# Reshaping a minibinder against a YraN family protein

The target was a YraN family protein from Brevundimonas.

Target sequence: MRCPPDHLPEPRAAQRAARSRKGLNARKQGHQGEWLAALYLMAKGYQILGFRLKTPQAEIDLLARKGSILAVVEVKRRQSPELALMALSSDQQERLLNAGNRIVRTRPSLQKLEPRLDLIALSPGRLPRHLKGLTTTQGTAF

Starting binder sequence: ESLEEEFSSLSDRQLRKVLKFARKLLKYIIRSGGDSEEARDIIKAIIEIIEVAIRILRRRREQQ

Backbone model:
């Protein structure tokens, strides 16, 4: 649980930001989905490593690990998991996996992990759906 | 895999950490004016996670 306290805003700071601007409400609602996704991954045994990580290749919504896997996680809210998957373009998938490869190369504590691109789909009335192992190398099947 | 199957691999300490984080997140969403349909769905999901974790911890205590 050490990671979530470090990455959650304090309630007072979040309340001040919400009262200050309308636009912050929309941003907080987007973050709520990412935080639910993080909770769901923790319940599945993942260790959360960070949120909204910027790399030259992409901004990663969630980074987590379990065993030898480094999960590069995109969070999308759509009507169904299938629509969430369709919303993630092959170009974005490639950039996210490249970002994961860079993290492994540049962070010694993570260098032995295998990057994996995952999607967490948030759909109305359903629990989060975790789609493991997306890759552009398998998107050429006809 | 069901939530209960996934949670069953967690230790009691890990389950208590999930509960602590879930309760904090629930309070945060409620304080942030969480009456949109998206927020209600998130709250419902958090509550289900809490219920499953508690159910597992309760069963483990009863088997001791």
């Amino acid at each position: 649980m050490r990671c979530p306290p470090d990455h959650l805003p304090e309630p007072r700071a979040a309340q001040r930001a919400a009262r200050s601007r309308k636009g912050l409400n929309a941003r907080k609602q987007g973050h709520q989905g990412e935080w639910l996704a993080a909770l769901y991954l923790m319940a599945k045994g993942y260790q959360i490593l960070g949120f909204r990580l910027k790399t030259p290749q992409a901004e990663i919504d969630l980074l987590a690990r379990k065993g030898s896997i480094l999960a590069v996680v995109e969070v999308k809210r759509r009507q169904s998991p299938e629509l969430a998957l369709m919303a993630l373009s092959s170009d974005q998938q490639e950039r996210l996996l490249n970002a994961g490869n860079r993290i492994v190369r540049t962070r010694p504590s993570l260098q032995k992990l295998e990057p994996r691109l995952d999607l967490i789909a948030l759909s109305p009335g359903r629990l989060p759906r975790h789609l493991k192992g997306l890759t552009t190398t398998q998107g050429t099947a006809f | 895999e069901s939530l209960e199957e996934e949670f069953s691999s967690l230790s009691d300490r890990q389950l208590r950490k999930v509960l602590k984080f879930a309760r904090k997140l629930l309070k945060y969403i409620i304080r942030s004016g969480g009456d949109s349909e998206e927020a209600r769905d998130i709250i419902k999901a958090i509550i289900e996670i809490i219920e499953v974790a508690i159910r597992i911890l309760r069963r483990r205590r009863e088997q001791q």

All structures and binding outcomes here were computed, and none was measured experimentally.

## The faces of binder helices 2 and 3

The first trial combined E6F, K20F and I42H. In the starting binder, our initial reference, E6 lay against target K44, I42 rested on target Q32 and L36, and K20 had no lasting contact. When these substitutions were introduced, predicted binding declined. The binder took a different pose, with F6 on target M42 and H42 hydrogen-bonded to target Y40. A polar ring may have suited the L36 surface poorly, though E6F could also have driven the move.

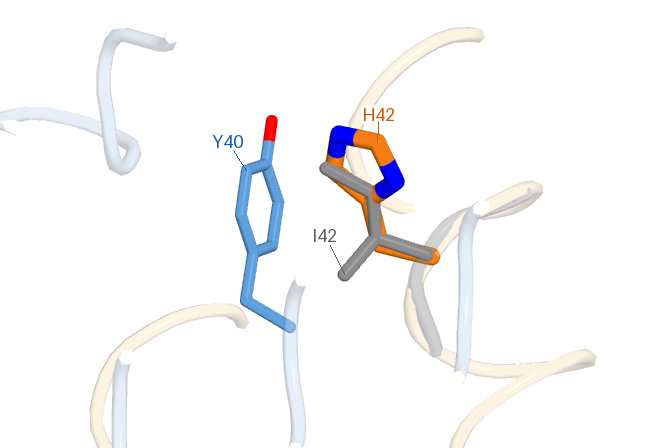
Binder I42H by target Y40, with the old binder laid onto the new pose, the old side chain gray, the new one orange and target residues blue. The close-ups each come from a single predicted structure, whose polar contacts are dashed; some don't hold up in repeat predictions, and the text doesn't count them.

Next came K20R, L25A and E38D. Binder K20 was free of the target, L25 leaned on target W35, and E38 formed a salt bridge with target R77. In silico, affinity was on par with the reference, which was kept. A25 still reached W35, joined by binder K24, and D38 preserved the salt bridge, so both shorter side chains apparently still did their jobs.

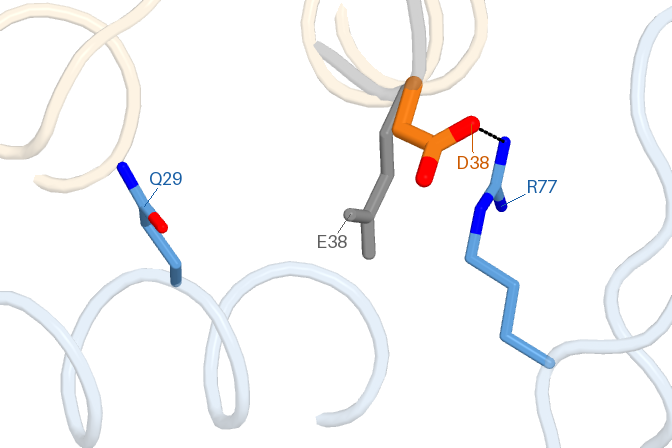
Binder E38D beside target Q29 and R77.

The third trial made I29V, E38S and I49F, at positions touching target Q32, R77 and L39, respectively. With these substitutions, engagement was predicted to be severely impaired. V29 stayed on Q32 and F49 spread across target L39 and Y40, but S38 only grazed R77. Losing the salt bridge without a replacement was one plausible cost, and accommodating a bulky ring at binder position 49 was another.

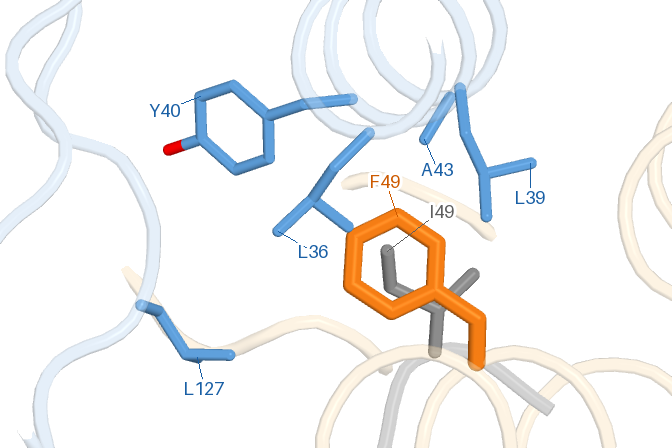
Binder I49F among target L36, L39, Y40, A43 and L127.

F21G and I46S were examined together. Binder F21 nestled among target L8, A38, L39 and M42, and I46 also met L39. Modelled binding was diminished by the pair. G21 and S46 made only glancing contacts, and binder A22 and I49 lost their hold on L39. Stripping hydrophobic cover from this patch probably hurt, and glycine may also have loosened the helix.

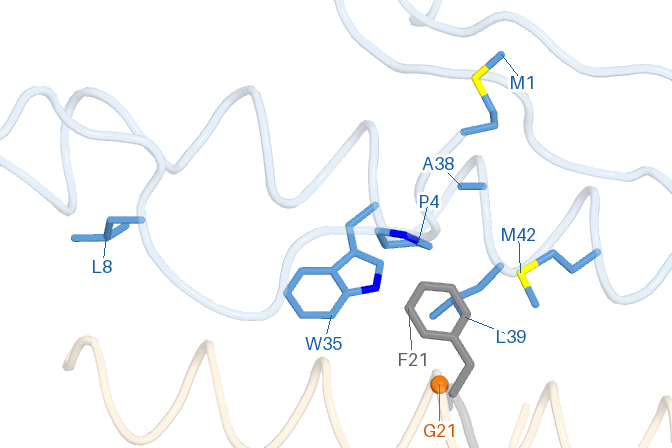
Binder F21G facing target L8, W35, A38, L39 and M42.

## Binder helix 1, the loop and helix 2

In the fifth trial, F7N and L10F replaced binder residues resting on target A43, and A39N replaced one that brushed target Q32. The predicted result was a large loss relative to the reference. No reliable pose emerged, so there were no new contacts to read. Asparagine may have been a poor partner for the methyl group of A43, but the three effects could not be separated.

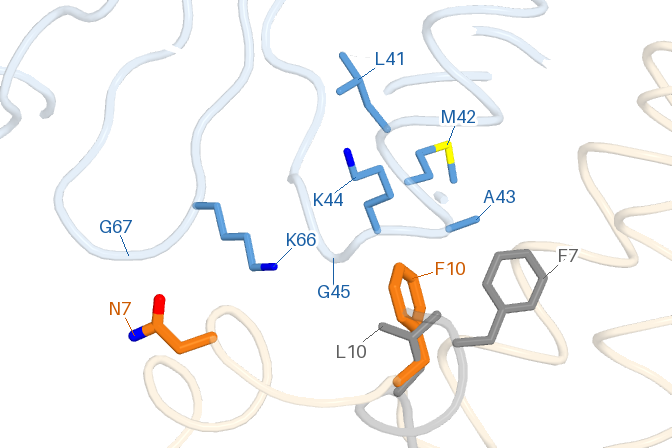
Binder L10F and F7N overlaid on the reference pose near target M42, A43 and K44.

F7D, K17W and F21Y followed. Binder F7 sat on target A43, F21 occupied the patch around target L39 and M42, and K17 had no steady partner. With all three introduced, computed binding declined sharply. The binder could not be placed with confidence. Bringing a charge and a hydroxyl onto nonpolar surfaces may have been costly, since both groups prefer water.

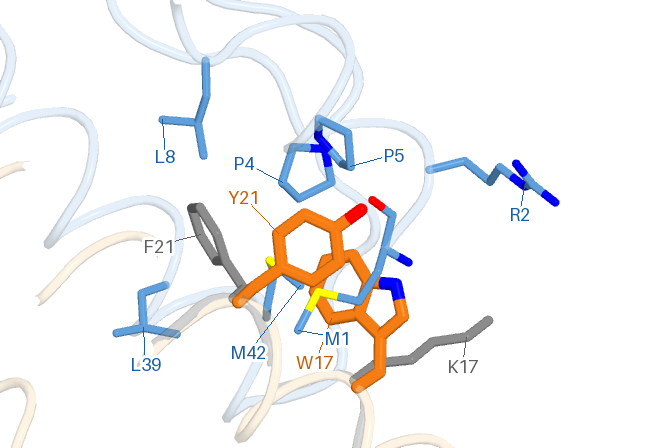
Binder F21Y and K17W overlaid on the reference pose near target P5, L8, L39 and M42.

The seventh trial paired R23Y with Y28S. Binder R23 made no sustained contact, while Y28 lay against target W35. The variant's predicted affinity improved, and it became the reference, carrying both substitutions forward. Neither Y23 nor S28 held a steady target contact, so the contacts did not explain the gain, although the ring at position 28 was evidently dispensable.

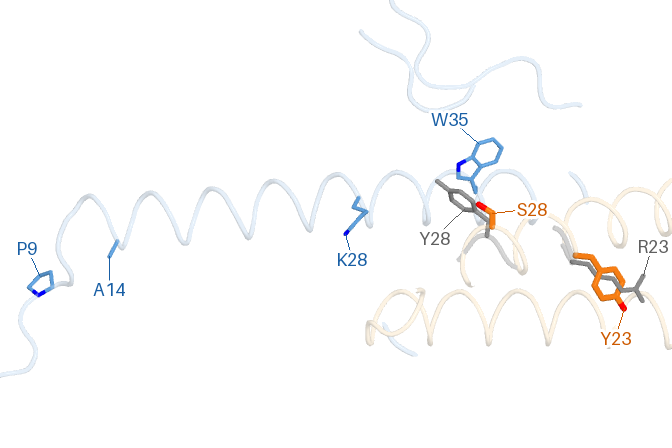
Binder Y28S and R23Y with target P9, A14, K28 and W35.

## The target helix and its charged flanks

The next trial made F21I, E38Q and I42V. Binder F21 now covered target W35, A38, L39 and M42, E38 paired with target R77, and I42 met target Q32 and L36. Engagement was expected to be greatly impaired by this set. There was no dependable pose to inspect. Shrinking two hydrophobic side chains while neutralizing a salt bridge may have removed too much at once.

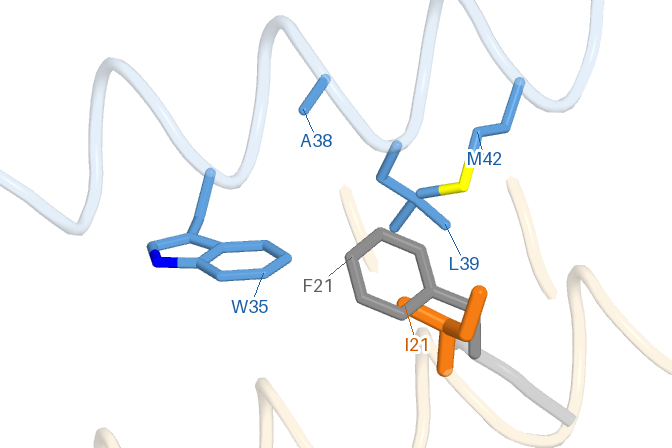
Binder F21I with target W35, A38, L39 and M42.

E6H and A45F were then examined, replacing a salt bridge to target K44 and a small contact with target L36. Predicted binding was strongly diminished. H6 still touched K44 without the salt bridge, and F45 reached target L36, Y40, L127 and P128, while binder L3 lost Y40 and L127. The ring may have crowded a space suited to alanine, though the lost charge pair could have contributed.

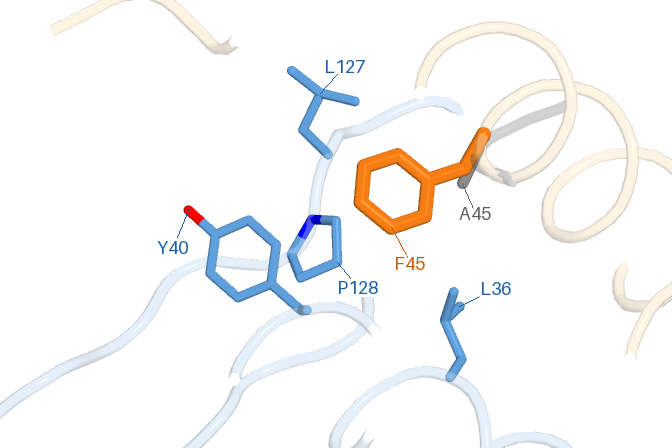
Binder A45F among target L36, Y40, L127 and P128.

The tenth trial combined S32N and E38R. Binder S32 skimmed target Q32, and E38 held its salt bridge to target R77. The computed result was a heavy loss against the reference. N32 had no stable contact, while R38 lay against target Q29 and R77. Placing two positive charges together was the likeliest cause, although that substitution was not tested alone.

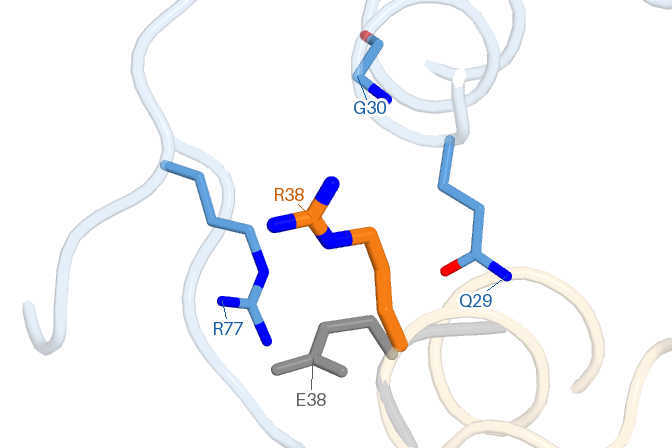
Binder E38R near target Q29, G30 and R77, with the old binder laid onto the new pose.

E6Q, F21S and A45K altered the binder's contacts with target K44, the W35 to M42 patch and L36, respectively. When they entered the reference, predicted binding fell steeply. No convincing pose was found. Serine could hardly cover the surface that phenylalanine had, and lysine would bring a long, charged chain up against a leucine, so either might account for the loss.

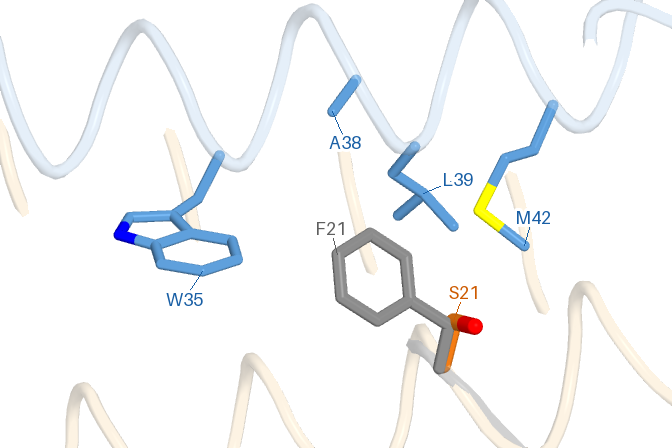
Binder F21S overlaid on the reference pose by target W35, A38, L39 and M42.

The twelfth trial changed helix 1 with L3A, E6D and F7Q. Binder L3 touched target Y40 and L127, E6 paired with target K44, and F7 covered target A43. In silico, affinity dropped far below the reference. The binder's placement was uncertain. Since aspartate retained the charge, I suspected the combined loss of hydrophobic surface from this helix.

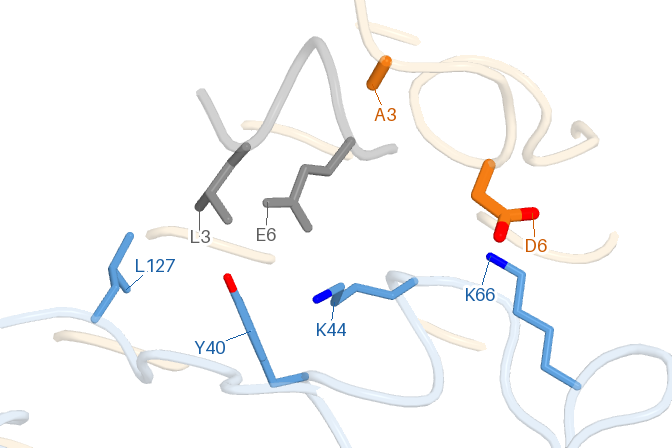
Binder E6D and L3A overlaid on the reference pose near target Y40, K44, K66 and L127.

## Contacts from target Q32 to K44, and at R77

F7L, I29T and I46T came next. Binder F7 lay on target A43, I29 now only grazed target Q32, and I46 met target L39. With these substitutions, engagement was predicted to be greatly enhanced, and all three passed into a new reference. Each new residue kept its predecessor's partner. Elsewhere, binder L25 gained target Q32 and L36, and S28 hydrogen-bonded to Q32, while binder L3 left target Y40 and L127 and V18 left A43. The smaller side chains may have let helix 2 settle closer, but no single substitution could be credited.

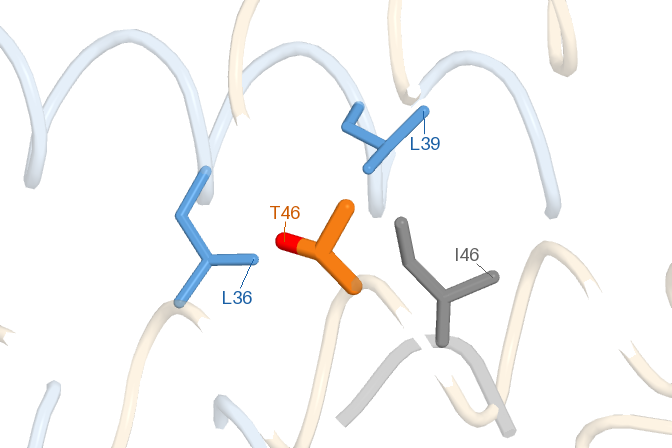
Binder I46T beside target L36 and L39.

The fourteenth trial examined A22G and E38Q, at positions touching target L39 and R77. Modelled binding was essentially unaffected, and the reference stood. G22 barely reached L39, while Q38 remained against R77. In this reference the salt bridge to R77 came from binder D41, which may explain why position 38 could now give up its charge.

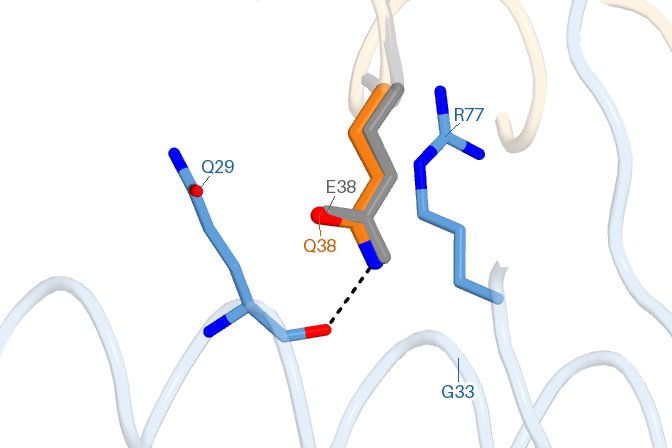
Binder E38Q with target Q29, G33 and R77.

E6Q was then paired with R13M. Binder E6 lay along target K44, by now without a salt bridge, and R13 had no regular partner. The predicted result was parity with the reference, so neither was adopted. Q6 kept the K44 contact, M13 stayed unengaged, and binder F21 picked up target F51. Glutamine, similar in size to glutamate, seemed an adequate stand-in.

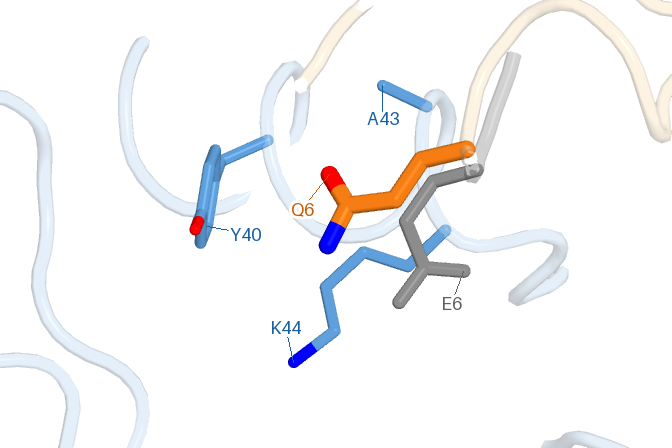
Binder E6Q near target Y40, A43 and K44.

The sixteenth trial made L7Y, K17Q and V18I. Binder L7 sat on target A43, while K17 brushed target M42 and V18 pressed against it. Once these were introduced, computed binding declined severely. Y7 and Q17 kept the same partners, and I18 extended to target L39 and A43, but binder T46 lost L39. Added bulk at positions 7 and 18 may have wedged the surfaces apart.

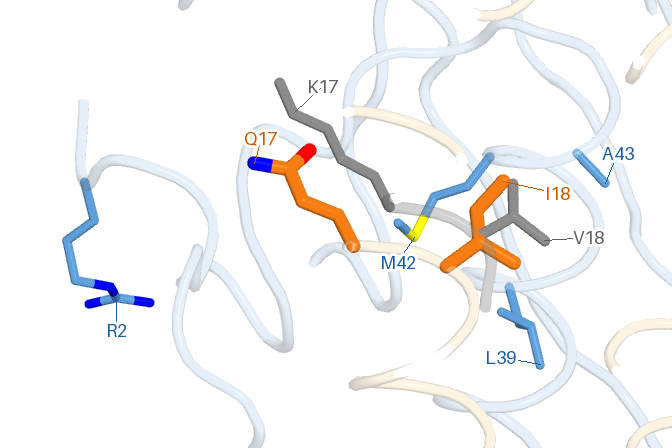
Binder V18I and K17Q with target R2, L39, M42 and A43.

L10V, L25W and T29N followed. Binder L10 touched target A43, L25 fitted among target Q32, W35 and L36, and T29 skimmed Q32. Predicted affinity fell far short of the reference. The pose shifted: V10 moved to target K44, W25 missed L36, and N29 hydrogen-bonded to Q32 as binder S28 lost that bond. Binder F21 also left target A38. Tryptophan was perhaps too large for this site, and new hydrogen bonds elsewhere did not appear to compensate.

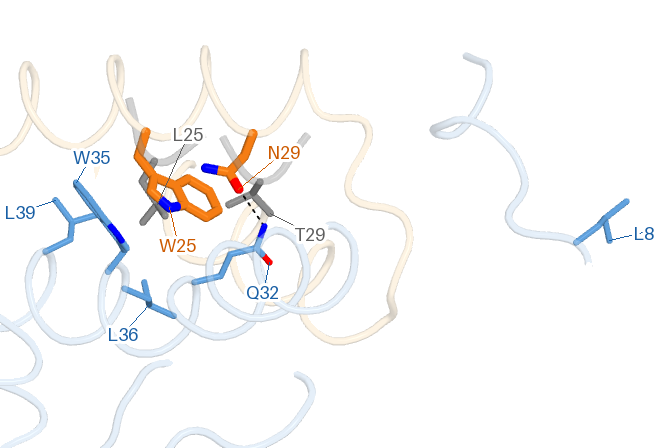
Binder L25W and T29N with target Q32, W35, L36 and L39.

Another trial combined K17Q with S28L. Binder K17 lightly touched target M42, and S28 hydrogen-bonded to target Q32. Engagement was expected to be preserved, and the reference was retained. Q17 still grazed M42, while L28 rested on target Q32 and W35, plausibly trading the hydrogen bond for nonpolar contact. The tolerance of K17Q here also pointed toward L7Y or V18I as the source of the earlier loss.

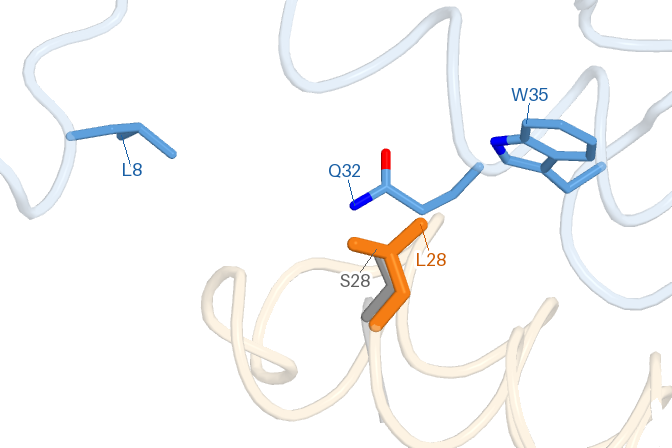
Binder S28L with target L8, Q32 and W35.

## The interface as a whole

The best design came from the thirteenth trial and carried F7L, R23Y, Y28S, I29T and I46T. It was predicted to bind far better than the start, with a confidently modelled interface.

Final binder sequence: ESLEEELSSLSDRQLRKVLKFAYKLLKSTIRSGGDSEEARDIIKATIEIIEVAIRILRRRREQQ

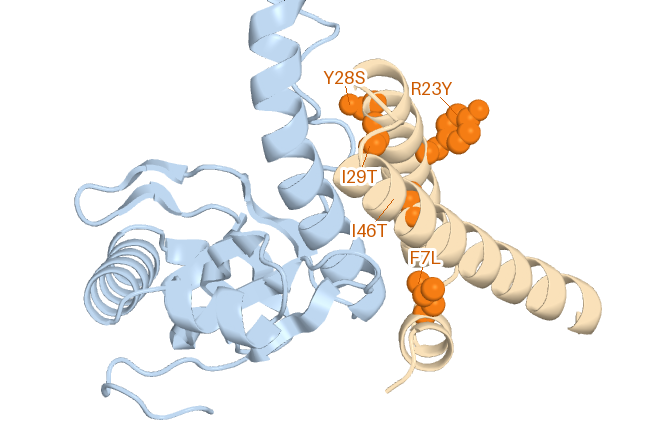
The final complex, with the target pale blue, the binder pale orange and side chains that differ from the start as orange spheres.

The predictions favored closely fitted, largely nonpolar cover for target W35, L36, A38, L39, M42 and A43. Binder F21 was central, and every variant replacing it fared worse, though always alongside other substitutions. Around it, the favored binder residues were medium-sized aliphatics at 7, 10, 18, 25, 42 and 49, alanine at 45, and the compact threonine at 46. Positions 22 and 25 tolerated smaller side chains.

At the polar edge, the favored design hydrogen-bonded to target Q32 through binder S28 and S32, although leucine also served at 28. It offered an acid to target R77 through binder D41, which also bonded to the backbone of target G125. With that in place, glutamine was tolerated at binder position 38.

The predictions argued against a positive charge facing R77, strongly polar residues at binder positions 7 and 21, and large rings at 25, 45 or 49, all judged from combined substitutions. They favored keeping the phenylalanine anchor and surrounding it with side chains modest enough to let the helices sit close.